Student: The target is a bacterial archease domain-containing protein: MKSYKILDHTADIGIEVCGKTKKEALANTVEAMFDLIADSENISVVQEKHLTITGADTADMLINLLREALYLFHADAWLCKRCEILELNDEKVAARVFGEPYAAKKHQLKMEIKAVTYHTLKIERVEKGWRARVIFDV

The starting minibinder is: MRLEDVIKDIEYDFDLLARLRRLARANPARRARYEKIIKDVIERHIDMIERFEATPEEAAILARVTEEERRRLEQ

Folding the sequences together gives this model.
């Protein structure tokens, strides 16, 4: 069972991702986005990269984190397997992302994600932790 | 969708286009890849604006923001 649920949407794809903490919700959302792009079980942890993200609030930092991680795939053909949030405060997210460059003989791309959008973007406290909702343009 | 959200997406799209154009110039071997992504971003951007049901006042604001971002991109 995947750690996220696809929400029904017309021309776009939405996901709902939970975590026990705010940090886990952010990390899980990055990982879910890349599982949409390619099966995560076929992505190996060979490299790590560091991302430092600023934003006006947690939702703003979430989308900026997702956009920068997606940029790694767009610019460098780099696939993220795992994400770890090192620091999260009112102004900054510091993260490590782990993965490897795309290789056609190893990775089969499932979905082309063109953008992460602010449309209905939300990350909120829920009874058992935190829930993020994100819509991708595909 | 709120006007503020659309403005943030516009600002991001233009920043992304600037970064991708720079990559395309610096990396001729990958130029075709970056140009495809640029095209997809532009098409998504246009579709986003067309789908937003702007009031006349909101449309004026979006047009001003878009022109400001376009000018920054061309510098």
């Amino acid at each position: 069972m995947k750690s996220y649920k696809i929400l029904d949407h017309t021309a776009d794809i939405g996901i709902e991702v939970c975590g026990k903490t705010k940090k886990e919700a952010l990390a899980n959302t990055v990982e879910a986005m890349f599982d949409l792009i390619a099966d995560s079980e076929n992505i190996s942890v060979v490299q790590e990269k560091h991302l430092t993200i600023t934003g006006a609030d947690t939702a703003d930092m979430l989308i900026n984190l997702l956009r920068e991680a997606l940029y790694l795939f767009h610019a460098d053909a780099w696939l993220c397997k795992r994400c770890e949030i090192l620091e999260l405060n009112d102004e900054k997210v510091a993260a490590r992302v782990f993965g490897e460059p795309y290789a056609a003989k190893k990775h089969q791309l499932k979905m082309e994600i063109k953008a992460v959008t602010y449309h209905t973007l939300k990350i909120e406290r829920v009874e058992k932790g935190w829930r993020a909702r994100v819509i991708f343009d595909v | 969708m709120r006007l503020e959200d659309v403005i943030k997406d516009i600002e991001y799209d233009f920043d992304l286009l600037a970064r991708l154009r720079r990559l395309a110039r610096a990396n001729p071997a990958r130029r075709a890849r970056y140009e495809k992504i640029i095209k997809d971003v532009i098409e998504r951007h246009i579709d986003m604006i067309e789908r937003f049901e702007a009031t006349p006042e909101e449309a004026a604001i979006l047009a001003r923001v878009t022109e400001e971002e376009r000018r920054r991109l061309e510098q």

Tutor: All structures and binding verdicts here come from computation, not measurement.

Student: The first step is Y12→E/I37→Y. In the binder, Y12 on helix 1 rests against the target's R67, and I37 on helix 2 against its H74. What is predicted for complex formation?

Tutor: It is strongly disfavoured, with no reliable placement for the binder. Losing the ring beside R67 or crowding H74 could be responsible, but the pair hides which.

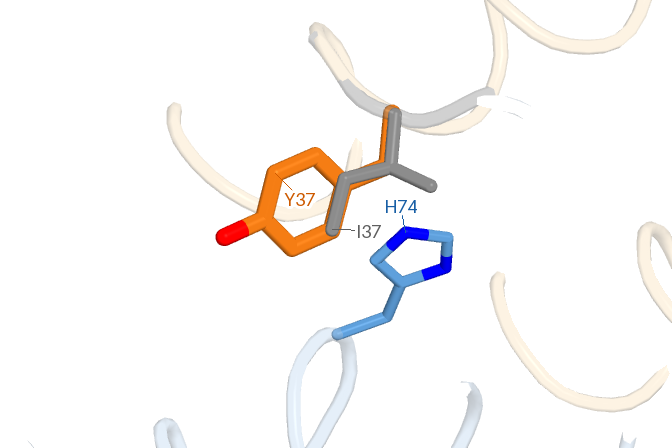
I37→Y near the target's H74, overlaid on the earlier pose, with the old side chain gray, the new one orange and target residues blue. Throughout, dashed lines are the polar contacts of just the one model drawn; some don't hold up in repeat predictions, and the text doesn't count them.

Student: Next is D13→N/R33→Y. D13 has no steady target contact, while R33, on helix 2, hydrogen-bonds to the backbone of the target's F73 and H74 and touches A77. Should this bind worse?

Tutor: No, it is predicted to bind better and becomes the incumbent. Y33 keeps the H74 backbone bond and lies against that residue, although the binder's R51 loses a salt bridge to the target's D12. A ring may suit the histidine, but N13, while making no contact, could contribute by removing a charge.

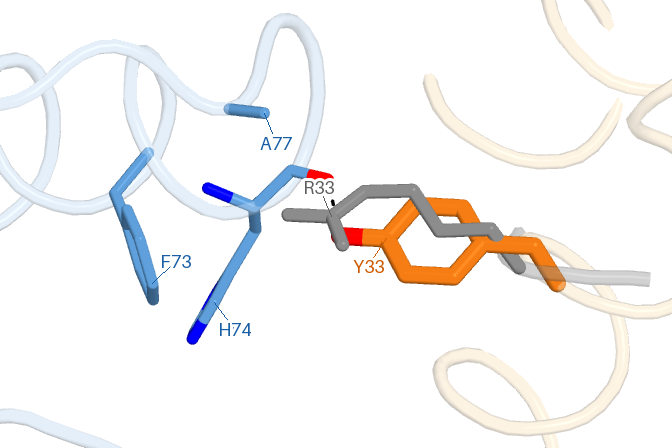
R33→Y with the target's F73, H74 and A77.

Student: How would you categorise L23→A? This helix 1 leucine touches the target's A75.

Tutor: Affinity-neutral in the prediction, so the incumbent stays. A23 only grazes the target's Y71. The binder's L20 and Y33 settle against Y71 and A75 respectively, perhaps compensating, though Y34 loses its backbone bond to A75.

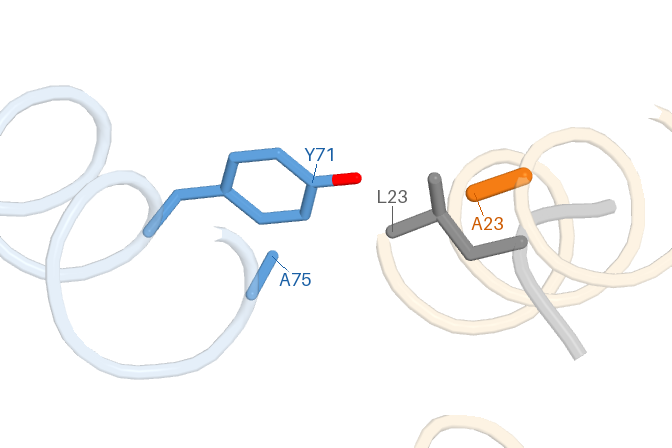
L23→A with the target's Y71 and A75.

Student: On helix 1, D9 forms a salt bridge with the target's R67, and L20 just brushes its Y71. With D9→E/L20→Y, would binding remain the same?

Tutor: No, predicted binding rises greatly, and this becomes the incumbent. E9 keeps the bridge and also meets the target's Y118, while Y20 covers Y71 and A75. Longer reach and a broad ring plausibly improve the fit, though their shares are unknown. The binder's M1 and D5 lose their contacts.

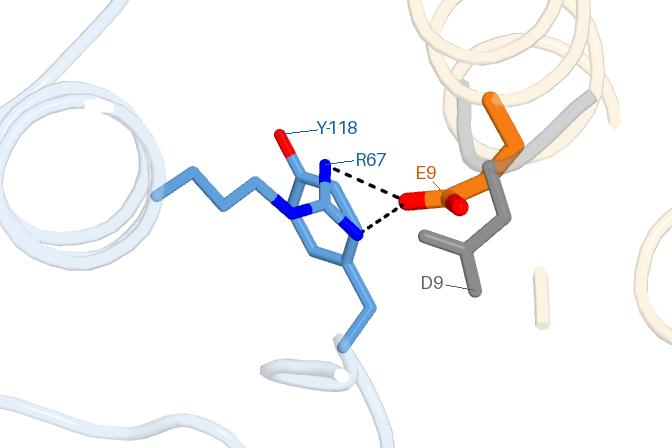
D9→E with the target's R67 and Y118.

Student: Would E9→K/I37→N strengthen binding? E9 holds the target's R67 and Y118, and I37 now only skims H74.

Tutor: No, it is expected to weaken sharply, and no dependable complex emerges. Lysine would put a positive charge beside R67, a likely penalty, though the polar replacement at 37 may also matter.

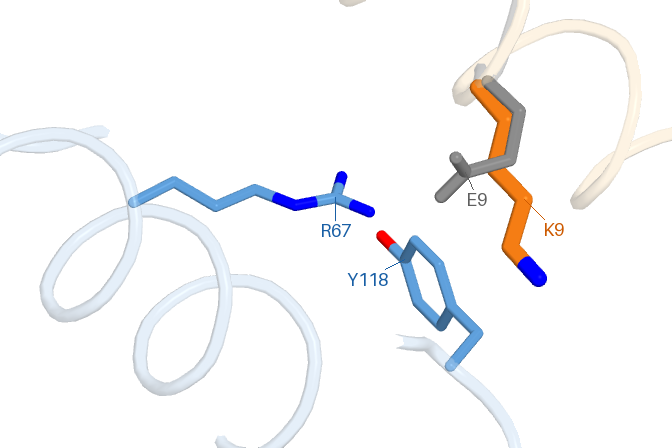
E9→K by the target's R67 and Y118, overlaid on the earlier pose.

Student: What is predicted for E9→Q/R19→I? E9 pairs with the target's R67, while R19, also on helix 1, pairs with its E68 and leans on Y71.

Tutor: Complex formation is heavily disfavoured, and the binder's position is uncertain. Neither new side chain is charged, so neither can keep its salt bridge. That probably explains the loss, without showing which bridge matters more.

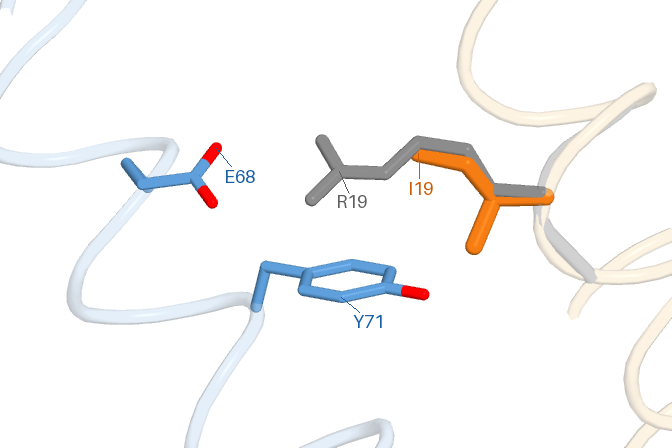
R19→I by the target's E68 and Y71, overlaid on the earlier pose.

Student: D5, early in helix 1, has no lasting contact in the incumbent. Should D5→I bind worse?

Tutor: No, the prediction is better binding, and it is carried forward. I5 sits against the target's Y118. This lone replacement earns the credit, probably because a branched hydrocarbon suits the aromatic ring better than a water-loving carboxylate does.

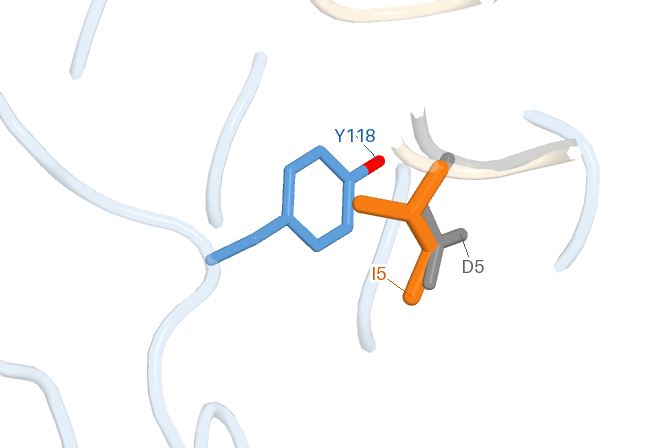
D5→I with the target's Y118.

Student: How would you categorise D47→R/I61→V? These sit on helices 2 and 3, and neither steadily touches the target.

Tutor: Affinity-neutral as modelled, so it is not kept. R47 gains a salt bridge to the target's D137, and V61 makes no contact. An exposed ion pair may gain little over contact with water.

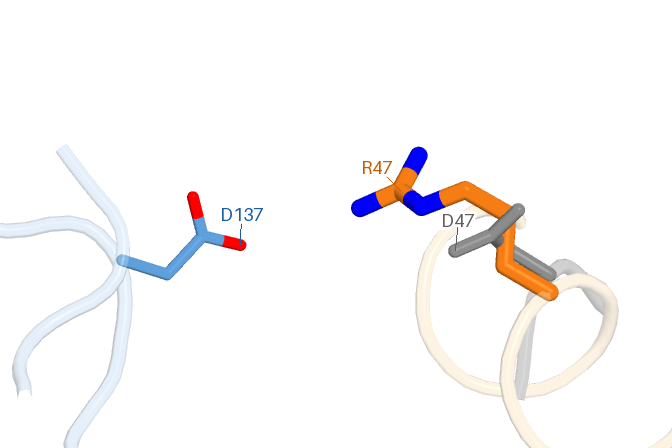
D47→R with the target's D137.

Student: With R19→E/Y20→L, would binding stay the same? R19 engages the target's E68 and Y71, and Y20 its Y71 and A75.

Tutor: No, computed binding falls steeply, and the binder docks differently. E19 now meets the target's R67 and Y118, while L20 has no stable partner. In the old arrangement, E19 would face the like-charged E68 and the ring at 20 would be missing, which may explain the move.

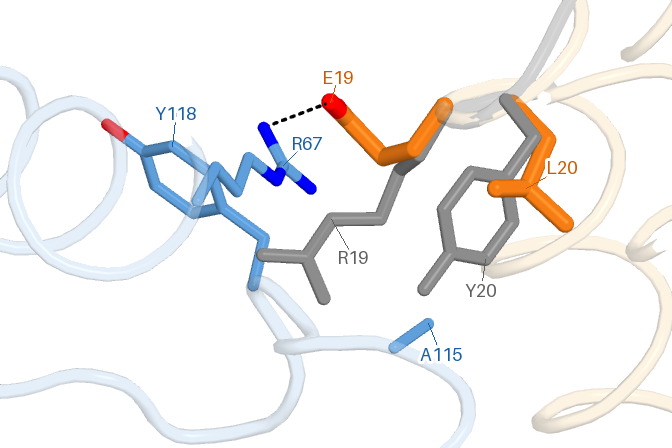
R19→E/Y20→L with the target's R67, A115 and Y118, the old binder overlaid on the new pose.

Student: On helix 2, I37 lightly touches the target's H74 and R44 rests on its A115. Would I37→T/R44→Q strengthen binding?

Tutor: No, it is predicted to be much weaker. T37 has no steady contact, and Q44 only grazes the target's K114, A115 and D137. The binder's D40 also nears the like-charged E112, and K8 stops resting against the target's D60. Shorter or more polar side chains may seat this helix poorly.

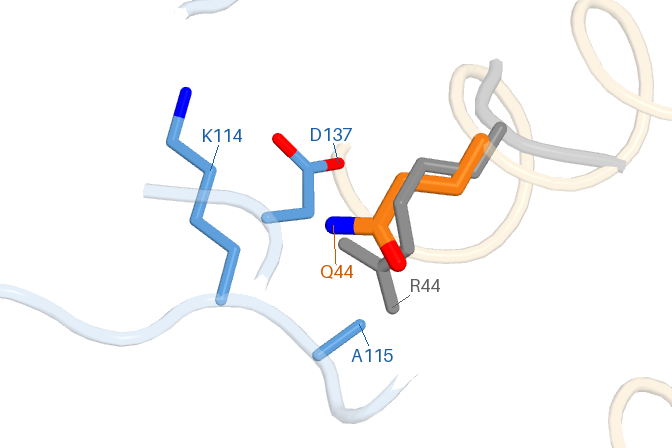
R44→Q with the target's K114, A115 and D137.

Student: What is predicted for A26→E? This helix 1 alanine makes no regular target contact.

Tutor: Complex formation is essentially unaffected, and the incumbent stands. E26 finds no partner either, so its charge presumably stays in water.

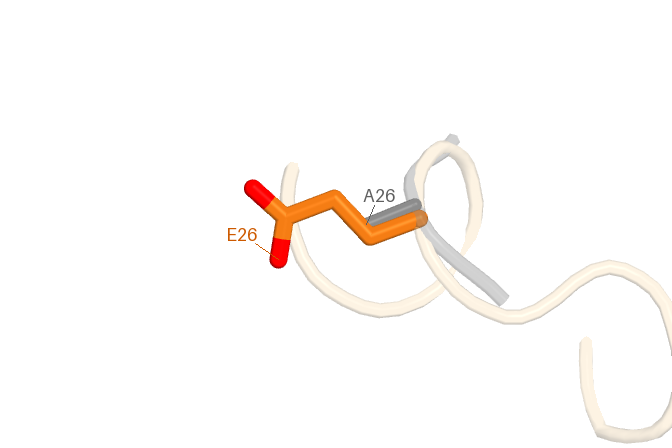
A26→E, with no target residue close enough to draw.

Student: Should R19→F/Y34→N bind worse? R19 holds the target's E68 and Y71, while Y34, on helix 2, touches its A75 and hydrogen-bonds to that backbone.

Tutor: Yes, far worse in the prediction, with no trustworthy docking. Phenylalanine cannot pair with E68, and asparagine is probably too short to stand in for tyrosine at A75. Either could account for it.

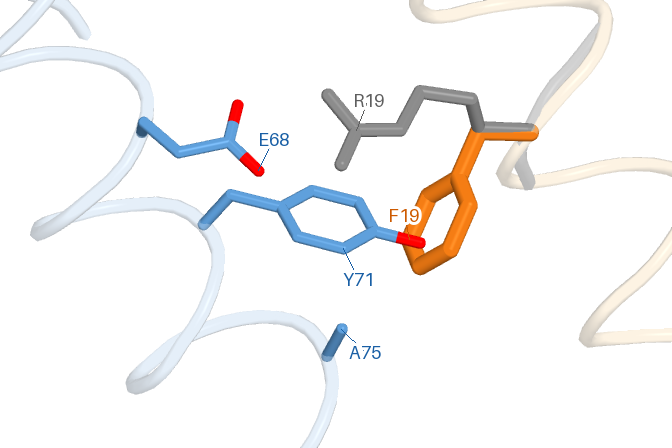
R19→F by the target's E68, Y71 and A75, overlaid on the earlier pose.

Student: How would you categorise L23→G/R30→I? L23 touches the target's A75, and R30, in the loop after helix 1, hydrogen-bonds to the A75 backbone.

Tutor: Strongly affinity-reducing, by prediction, and the binding arrangement is unresolved. Alanine at 23 is tolerated, so lost bulk alone seems an unlikely cause. Glycine may loosen the helix, or isoleucine's inability to donate a side-chain hydrogen bond may be the cost.

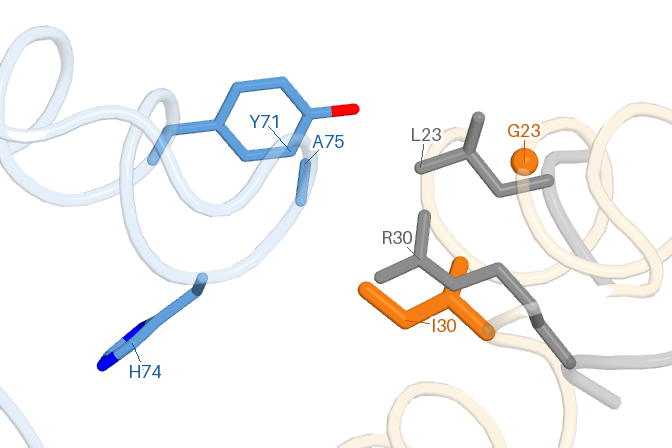
L23→G/R30→I by the target's Y71, H74 and A75, overlaid on the earlier pose.

Student: With E9→D/Y33→W, would binding remain the same? E9 contacts the target's R67 and Y118, and Y33 lies on H74 and bonds to its backbone.

Tutor: No, it is expected to decrease. D9 and W33 keep those contacts, and the binder's K36 even gains a salt bridge to the target's E112, although K8 no longer rests on D60. The contacts do not clearly explain the decline.

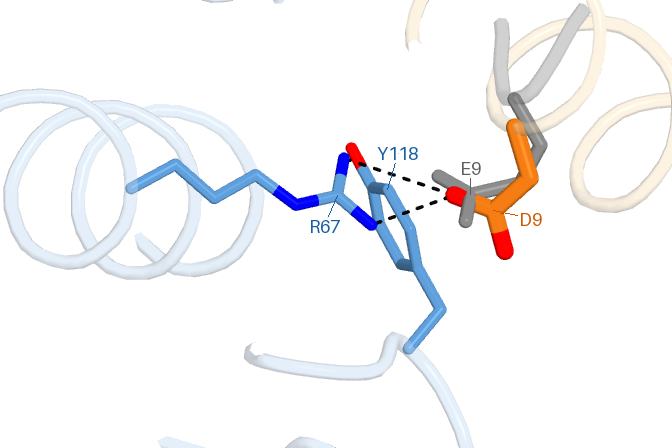
E9→D with the target's R67 and Y118.

Student: Would I5→Y/M48→L strengthen binding? I5 sits on the target's Y118, and M48, on helix 2, has no consistent target contact.

Tutor: No, predicted binding weakens. Y5 still meets Y118, the binder's K8 and E9 add contacts there, and L48 makes none. Contacts offer no explanation, and the cost could lie in either replacement.

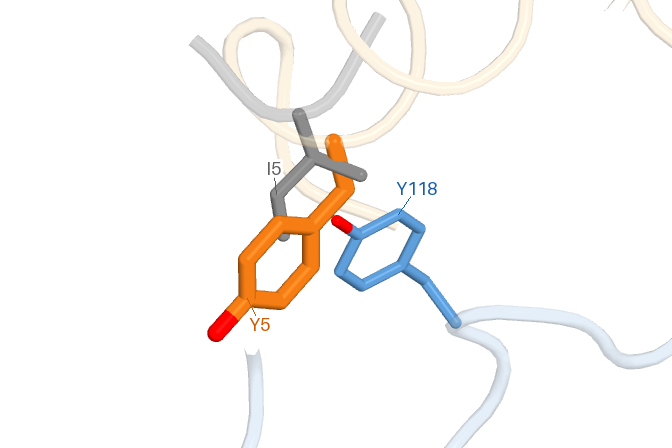
I5→Y with the target's Y118.

Student: What is predicted for E9→R/R44→Y? E9 holds the target's R67 and Y118, and R44 touches its A115.

Tutor: Complex formation is strongly disfavoured, and the binder shifts. R9 pairs with the target's D60 instead of R67, and both R9 and Y44 touch Y118. The binder's K8 loses its bridge to D60, and I5 leaves Y118 for A56. Repulsion from R67 may drive the rearrangement, though Y44 could share the blame.

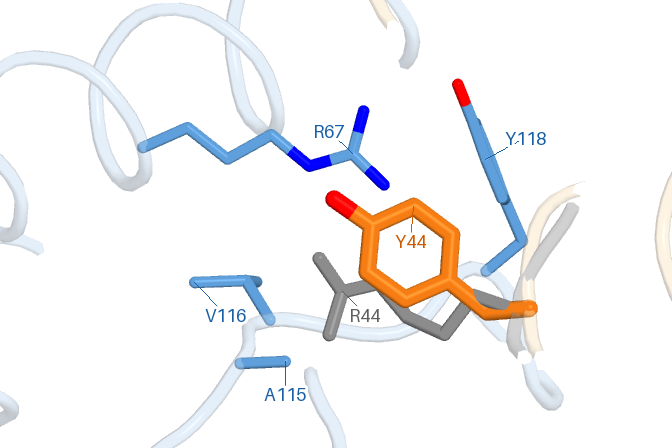
R44→Y with the target's R67, A115, V116 and Y118, the old binder overlaid on the new pose.

Student: Y20 covers the target's Y71 and A75. Should Y20→E bind worse?

Tutor: Yes, it is predicted to bind far worse, with no convincing bound structure. This single replacement shows that position 20 matters. The largely nonpolar patch accepts leucine or tyrosine, but probably cannot repay the cost of taking a carboxylate out of water.

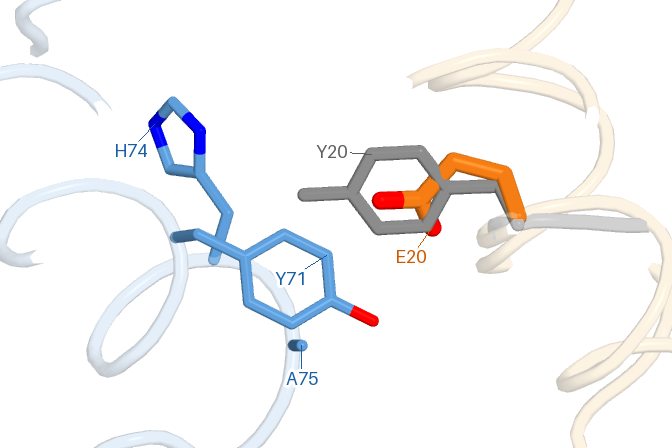
Y20→E by the target's Y71, H74 and A75, overlaid on the earlier pose.

Student: Which design is best overall?

Tutor: The one carrying D5→I/D9→E/D13→N/L20→Y/R33→Y. It has a confidently modelled interface and is predicted to bind far better than the start: MRLEIVIKEIEYNFDLLARYRRLARANPARRAYYEKIIKDVIERHIDMIERFEATPEEAAILARVTEEERRRLEQ

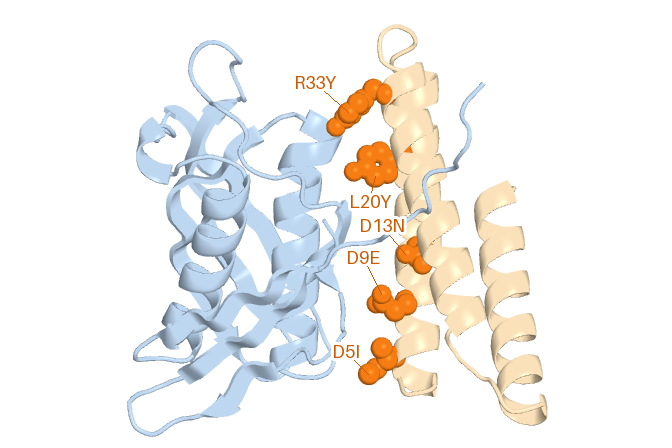
The final complex, with the target pale blue, the binder pale orange and side chains that differ from the start as orange spheres.

Student: What does this target want from a binder?

Tutor: The predictions favour complementary charges along helix 1, flanked by nonpolar contacts. The binder's K8, E9 and R19 pair with the target's D60, R67 and E68 respectively, and its Y12 lies along R67. At one end, isoleucine at 5 suits the target's Y118. At the other, tyrosines at 20, 33 and 34 cover the target's Y71, H74 and A75, with R30, Y33 and Y34 donating hydrogen bonds to its backbone. On helix 2, the best design retains I37 near the target's H74 and R44 against its A115.

The clearest thing to avoid is an acid at 20. The predictions also disfavour variants that neutralise or reverse the charge at 9 or 19, put glycine at 23 or replace 37 or 44, though all that evidence comes from paired replacements. Alanine at 23 and glutamate at 26 are tolerated, while larger rings at 5 or 33 and an extra salt bridge to the target's D137 bring no predicted gain in the combinations tried.